Q: What are the target and the starting design, and how do they sit together?

A: The target is a bacterial ligand-binding SRPBCC domain-containing protein. The design is a helical minibinder of 66 residues, which begins with no reliably placed binding position. All structures and binding outcomes here are computational estimates, and none has been measured.

Q: Here are their sequences.

Target: MKLQIDTRVSSSVSQVAAGFQSDLFQALAPPFPRIKLLKFDGNKVGDIVSLELNFLVFKQRWTSKIVHFEEREDLFSFIDIGTELPFFLKSWQHRHHIYQESDNSTIISDQIQFTAPFGLSFLLWPALYLQFLYRKPVYKRIFNKNR

Starting binder: DPDDWFDPRERRRRARNADDDAAQARSLKRNLRRLLRIAIRAARSGGGNSKIARVLIVVALMLRNL

In silico complex, binder last:
């Protein structure tokens, strides 16, 4: 199942790319479940990001591996795939796609492919959509300061 | 190709309709919570698959805290 969330910001592609560090990742975390960053190598091919998800009464692990990276003057893009996933996901792929829209605007595109067990992808889709809408005001707060 | 996921028409639509997106998100959250309550009751009362009920409960918990 596919999900895409686009956010327009006024910073350049290079400014947005420079901001893609562990601090941004922590700022993007949803309020629930509680997320602990176990490992953050970066966004280059072979890099690992590992999380602990705390649902209060139990914990799950989420591990992703970077499998694609591309950077140009007008584009910053990388793909992670889930190598270890919580029990409510069977597959996960997340493209982070940052590109120049115009001279004064950049689009941050979160492009997700996932599946859920037991044919439940259609219920998980709107829950993930709502979770990823949280990213939009965070991106704008960080990358719209110097219009 | 990863770039095939990018749709210019979808981008323009989303940029113009930010306030509509917020209203749709509130309505979607309400409707999804109702559906999940019904689905959880059905999964439990049918003597059914507890693994399905666990997935539904996690989804409901994620929505409750948004």
């Amino acid at each position: 199942m596919k999900l895409q969330i686009d956010t327009r910001v006024s910073s350049s592609v290079s400014q947005v790319a420079a901001g893609f560090q562990s601090d941004l990742f922590q700022a993007l975390a949803p309020p629930f479940p509680r997320i602990k960053l176990l490992k953050f190598d970066g966004n280059k091919v072979g890099d690992i990001v590992s999380l602990e998800l705390n649902f209060l009464v139990f914990k799950q692990r989420w591990t992703s591996k970077i499998v694609h990276f591309e950077e140009r003057e007008d584009l910053f893009s990388f793909i992670d795939i889930g190598t270890e996933l919580p029990f409510f996901l069977k597959s996960w792929q997340h493209r982070h796609h940052i590109y120049q829209e115009s001279d004064n605007s950049t689009i941050i595109s979160d492009q997700i492919q996932f599946t859920a067990p037991f044919g439940l992808s259609f219920l998980l889709w709107p829950a993930l959509y709502l979770q990823f809408l949280y990213r939009k005001p965070v991106y704008k707060r960080i990358f719209n300061k110097n219009r | 190709d990863p770039d095939d996921w990018f749709d210019p028409r979808e981008r323009r639509r989303r940029a113009r309709n930010a306030d509509d997106d917020a209203a749709q998100a509130r309505s979607l959250k309400r409707n999804l919570r109702r559906l999940l309550r019904i689905a959880i009751r059905a999964a439990r009362s049918g003597g059914g698959n507890s693994k399905i009920a666990r997935v539904l409960i996690v989804v409901a918990l994620m929505l409750r805290n948004l």

What does the substitution Val59→Arg, in the binder's third helix, do?

A: It is predicted to weaken binding, so the starting design remains the parent, the best so far against which each trial is compared. A small hydrophobic side chain becomes long and charged, but neither version docks reliably, so contacts cannot explain the loss.

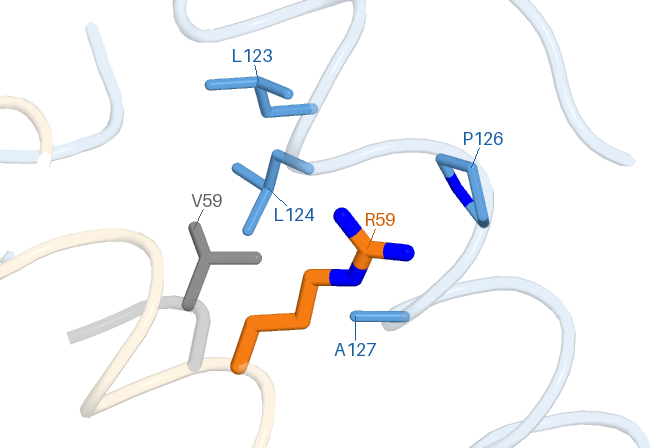
Val59→Arg near target Leu123, Leu124, Pro126 and Ala127, with the old side chain gray, the new one orange and target residues blue. In every panel, a dashed line is a polar contact in that particular model; the description keeps to bonds found in a majority of the models.

Q: What about Val58→Ala with Asn65→Gln, both in that helix?

A: Predicted binding is essentially unchanged. Shortening one side chain and lengthening the other leaves the binder's placement uncertain, and neither is kept.

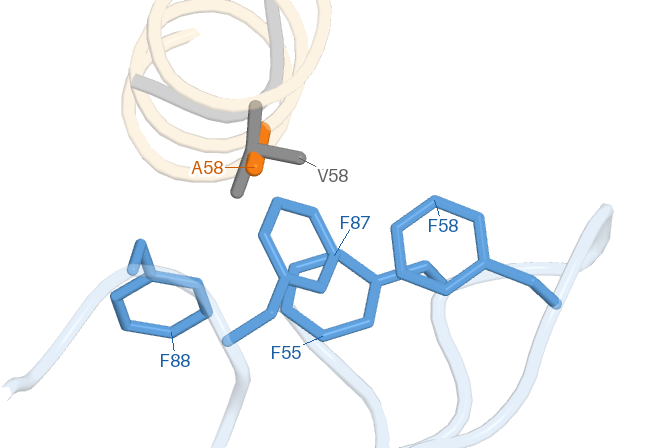
Val58→Ala with target Phe55, Phe58, Phe87 and Phe88.

Q: And Arg14→Leu in the second helix, with Leu66→Ile at the tail?

A: The pair makes no real difference to predicted binding. Removing a charge and reshaping the terminal side chain yields no dependable interface, so the parent stays.

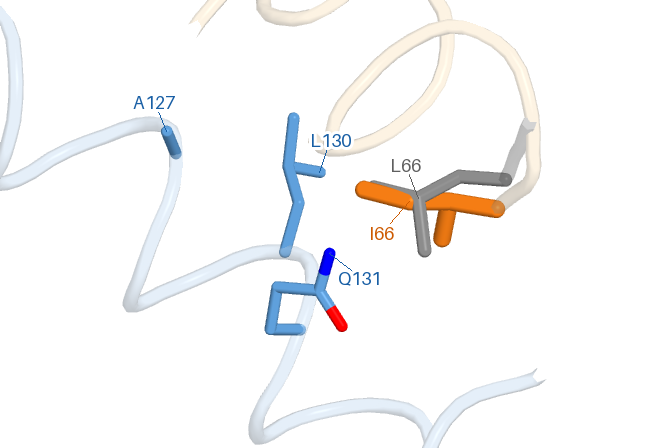
Leu66→Ile with target Ala127, Leu130 and Gln131.

Q: How does Asn49→Ser, in the loop before the third helix, fare with Ala53→Arg inside that helix?

A: Predicted binding holds level. Neither new side chain touches the target consistently, and both are dropped.

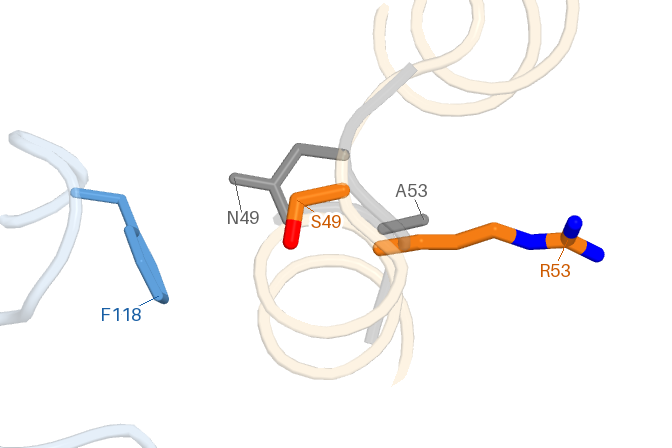
Asn49→Ser and Ala53→Arg with target Phe118.

Q: What follows from Phe6→Asn in the first helix?

A: The variant is about as good a predicted binder as the parent, which stays. The polar group replacing the ring finds no regular partner on the target.

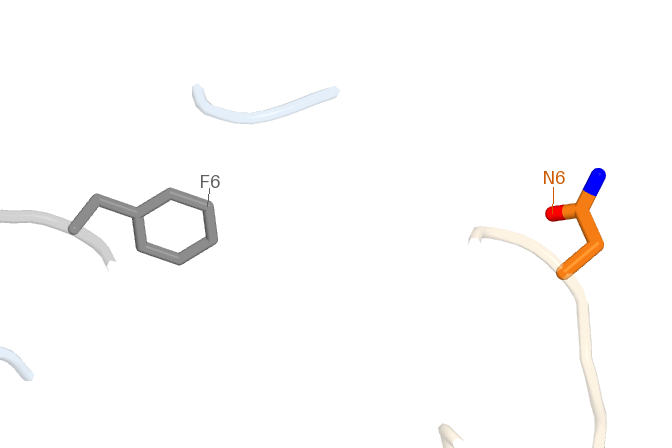
Phe6→Asn, with the old binder overlaid on the new pose and no target residue close enough to draw.

Q: And Arg11→Asn with Lys29→Arg, in the second helix?

A: Again, predicted binding hardly moves. One positive charge is removed and another conserved, the docking remains unresolved, and neither is retained.

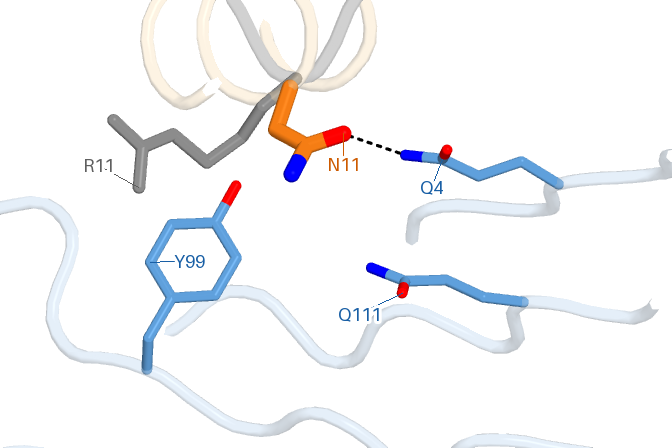
Arg11→Asn with target Gln4, Tyr99 and Gln111, the old binder overlaid on the new pose.

Q: What about Trp5→Phe in the first helix and Ile52→Val in the third?

A: They leave predicted binding much the same. Binder Phe5 grazes target Tyr99 and binder Val52 rests against target Phe118, but these contacts bring no clear advantage, and the parent stands.

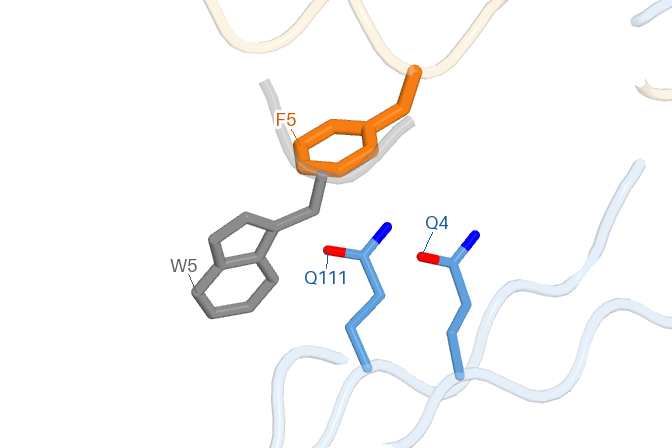
Trp5→Phe with target Gln4 and Gln111, the old binder overlaid on the new pose.

Q: What does Pro2→Asp do in the first helix?

A: It has no appreciable effect on predicted binding and is not kept. Aspartate often suits the start of a helix, but the binder still lacks a settled position.

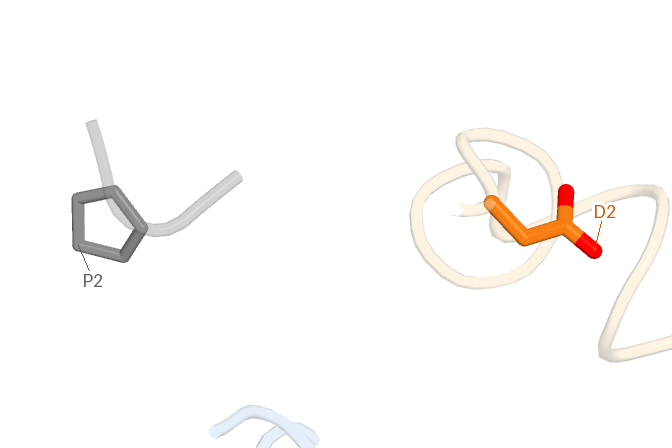
Pro2→Asp, with the old binder overlaid on the new pose and no target residue near enough to show.

Q: And Val55→Ile in the third helix?

A: This substitution is predicted to strengthen binding, and the variant becomes the parent. Where valine had no reliable placement, isoleucine nestles among target Phe87, Phe88, Pro117, Phe118 and Leu120. These loop residues form a hydrophobic patch, and the extra carbon plausibly fills it well enough to anchor the binder.

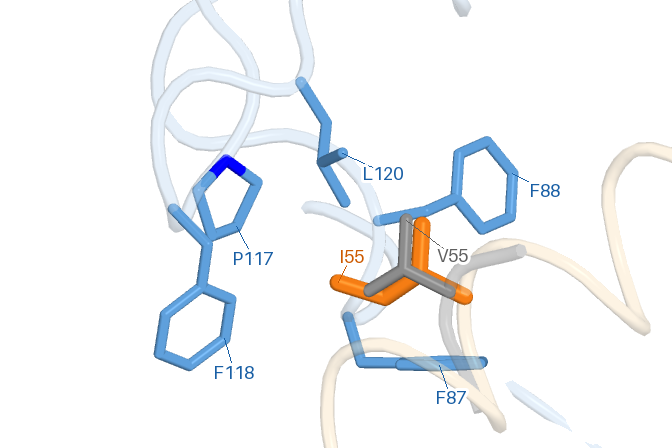
Val55→Ile with target Phe87, Phe88, Pro117, Phe118 and Leu120.

Q: What happens with Ala18→Ile in the second helix and Leu63→Tyr in the third?

A: The result is a much poorer predicted binder, and both are discarded. In the parent, binder Ala18 has no consistent target contact, while binder Leu63 lies against target Ala127. With the pair, the defined docking disappears. Tyrosine may be too bulky beside the target's helix, though the trial cannot separate the two effects.

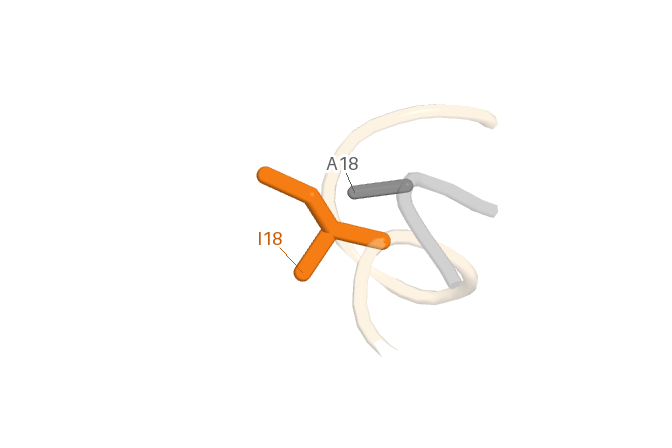
Ala18→Ile, with the variant overlaid on the earlier design's pose and no target residue close enough to draw.

Q: How about Leu28→Val in the second helix, together with Ile52→Val?

A: Together they are predicted to strengthen binding greatly, giving a new parent. Binder Val28 keeps leucine's contacts with target Pro126, Tyr129 and Leu130. Binder Val52 still meets target Phe118 but gives up Leu120.

Neighbouring contacts shift too. Binder Gln24 gains target Tyr129, binder Val59 gains target Leu123, and binder Leu35 moves from target Leu123 to Phe122. Binder Leu56 and Leu66 lose target Leu120 and Tyr134, respectively. Smaller side chains may let the helices seat more comfortably. Ile52→Val brought no gain earlier, but with a different parent and partner substitution, so neither can take sole credit.

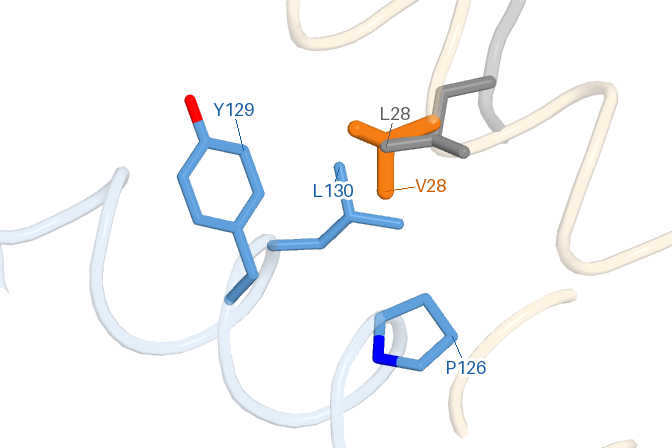
Leu28→Val with target Pro126, Tyr129 and Leu130.

Q: What do Lys51→Pro and Ile55→Tyr do in the third helix?

A: They are predicted to weaken binding sharply, so the parent is unchanged. Binder Pro51 touches target Phe118 as lysine did. Binder Tyr55 hydrogen-bonds to the backbone of target Phe88 and Leu120 and reaches Ala116 and Leu124, but loses isoleucine's contacts with Phe87 and Phe118.

Binder Val52 and Met62 pick up target Leu120 and Leu124, respectively, while binder Leu35 and Val59 lose target Phe122 and Leu123. The large ring may displace the helix, or proline may distort it. Either way, the new hydrogen bonds do not compensate.

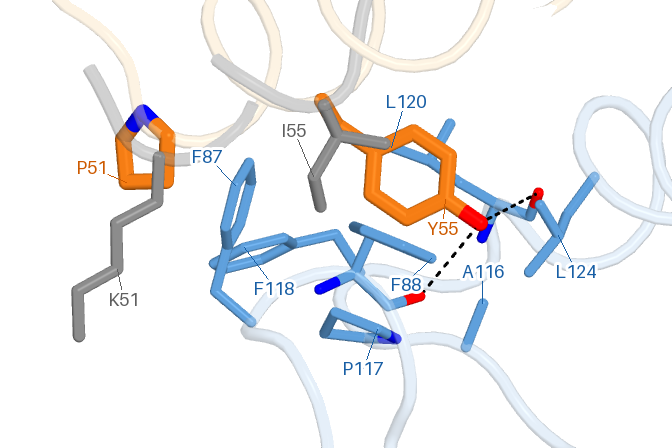
Ile55→Tyr and Lys51→Pro with target Phe87, Phe88, Ala116, Pro117, Phe118, Leu120 and Leu124.

Q: And Lys51→Glu alone?

A: Predicted binding is about the same, and lysine stays. Glutamate also leans on target Phe118, suggesting that the side chain's carbon stem matters more here than the sign of its charge.

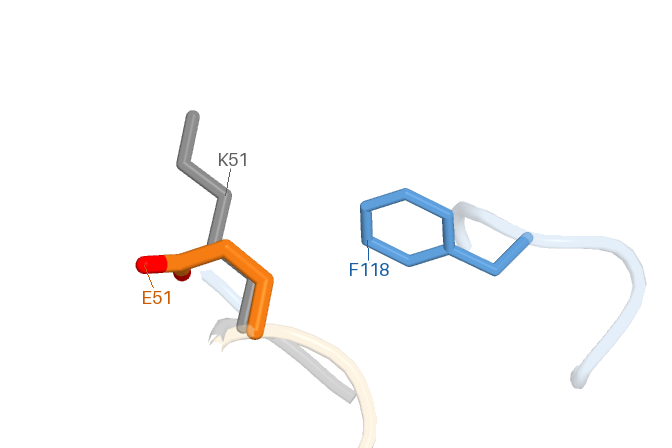
Lys51→Glu with target Phe118.

Q: What about Leu61→Gly, further along the third helix?

A: It makes a far poorer predicted binder and is rejected. Leucine sits against target Phe32, which glycine scarcely reaches, and a new hydrogen bond from binder Gln24 to target Tyr129 does not offset the change. The likely costs are lost hydrophobic cover and a more flexible helix.

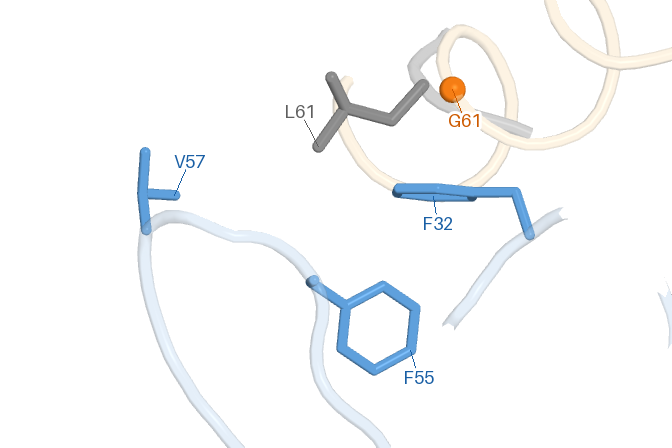
Leu61→Gly with target Phe32, Phe55 and Val57.

Q: How do the binder's Leu32→Val and Leu35→Ala fare in the second helix?

A: Predicted binding weakens greatly, and both leucines stay. Binder Val32 keeps target Pro126 but loses Ala127. Binder Ala35 loses target Phe122 and only brushes Leu123. Binder Leu63 gains target Ala127, while binder Val59 loses target Leu123. The shorter side chains probably leave gaps along the target's hydrophobic helix, though their separate shares are unknown.

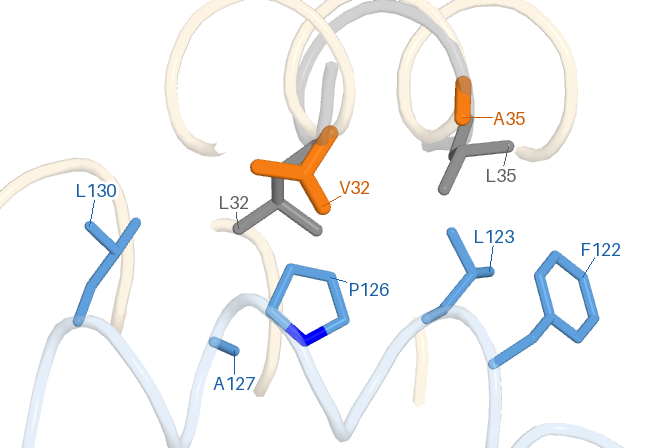
Leu32→Val and Leu35→Ala with target Phe122, Leu123, Pro126, Ala127 and Leu130.

Q: And Met62→Phe in the third helix, with Leu66→Ser at the tail?

A: The variant is a better predicted binder, and both are carried forward. Methionine only skims target Phe32, Ala127 and Gln131, whereas phenylalanine packs against them and also against target Pro33, Phe55 and Phe88. Binder Ser66 keeps target Leu130 but loses Gln131, and binder Val58 loses target Phe55. A ring filling an aromatic hollow is a plausible explanation, but serine's contribution is not isolated.

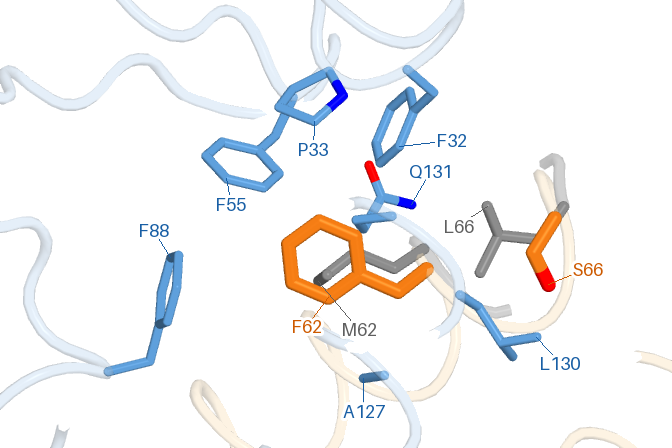
Met62→Phe and Leu66→Ser with target Phe32, Pro33, Phe55, Phe88, Ala127, Leu130 and Gln131.

Q: Which design is best overall?

A: That one, which carries Leu28→Val, Ile52→Val, Val55→Ile, Met62→Phe and Leu66→Ser. It is a far better predicted binder than the start, with a confidently modelled interface.

Final binder: DPDDWFDPRERRRRARNADDDAAQARSVKRNLRRLLRIAIRAARSGGGNSKVARILIVVALFLRNS

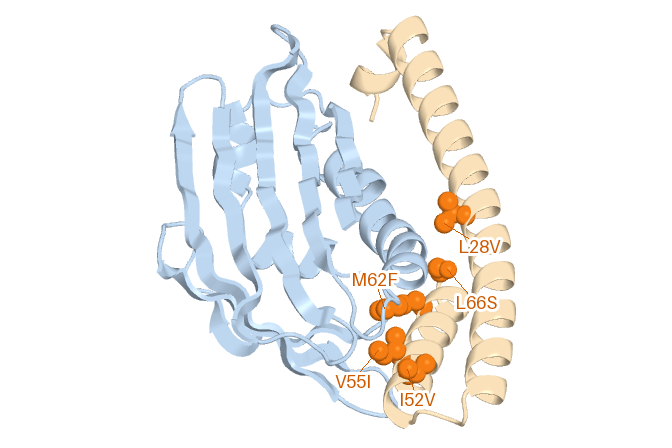
The final complex, with the target pale blue, the binder pale orange and side chains that differ from the start as orange spheres.

Q: What does this target want from a binder?

A: The predictions favor a closely fitted hydrophobic face across two helices. On the binder's third helix, Ile55 fills the patch around target Phe87, Phe88 and Phe118, flanked by the small Val52 and Val58. Binder Leu61 and the aromatic Phe62 cover the region around target Phe32. On the second helix, compact Val28 and the longer Leu32 and Leu35 lie along the target helix from Phe122 to Leu130.

Polar groups suit the rim. Binder Asp21 forms a salt bridge with target Lys136 and binder Gln24 hydrogen-bonds to target Tyr129, though no trial substitutes either. Binder position 51 accepts either charge.

The predictions disfavor glycine at binder position 61, arginine at 59, and shortening Leu32 and Leu35 together. Tyrosine at 55 or 63 and proline at 51 also warrant caution, although each appears only in a pair. Overall, they favor matching each side chain's size to its own patch of the target.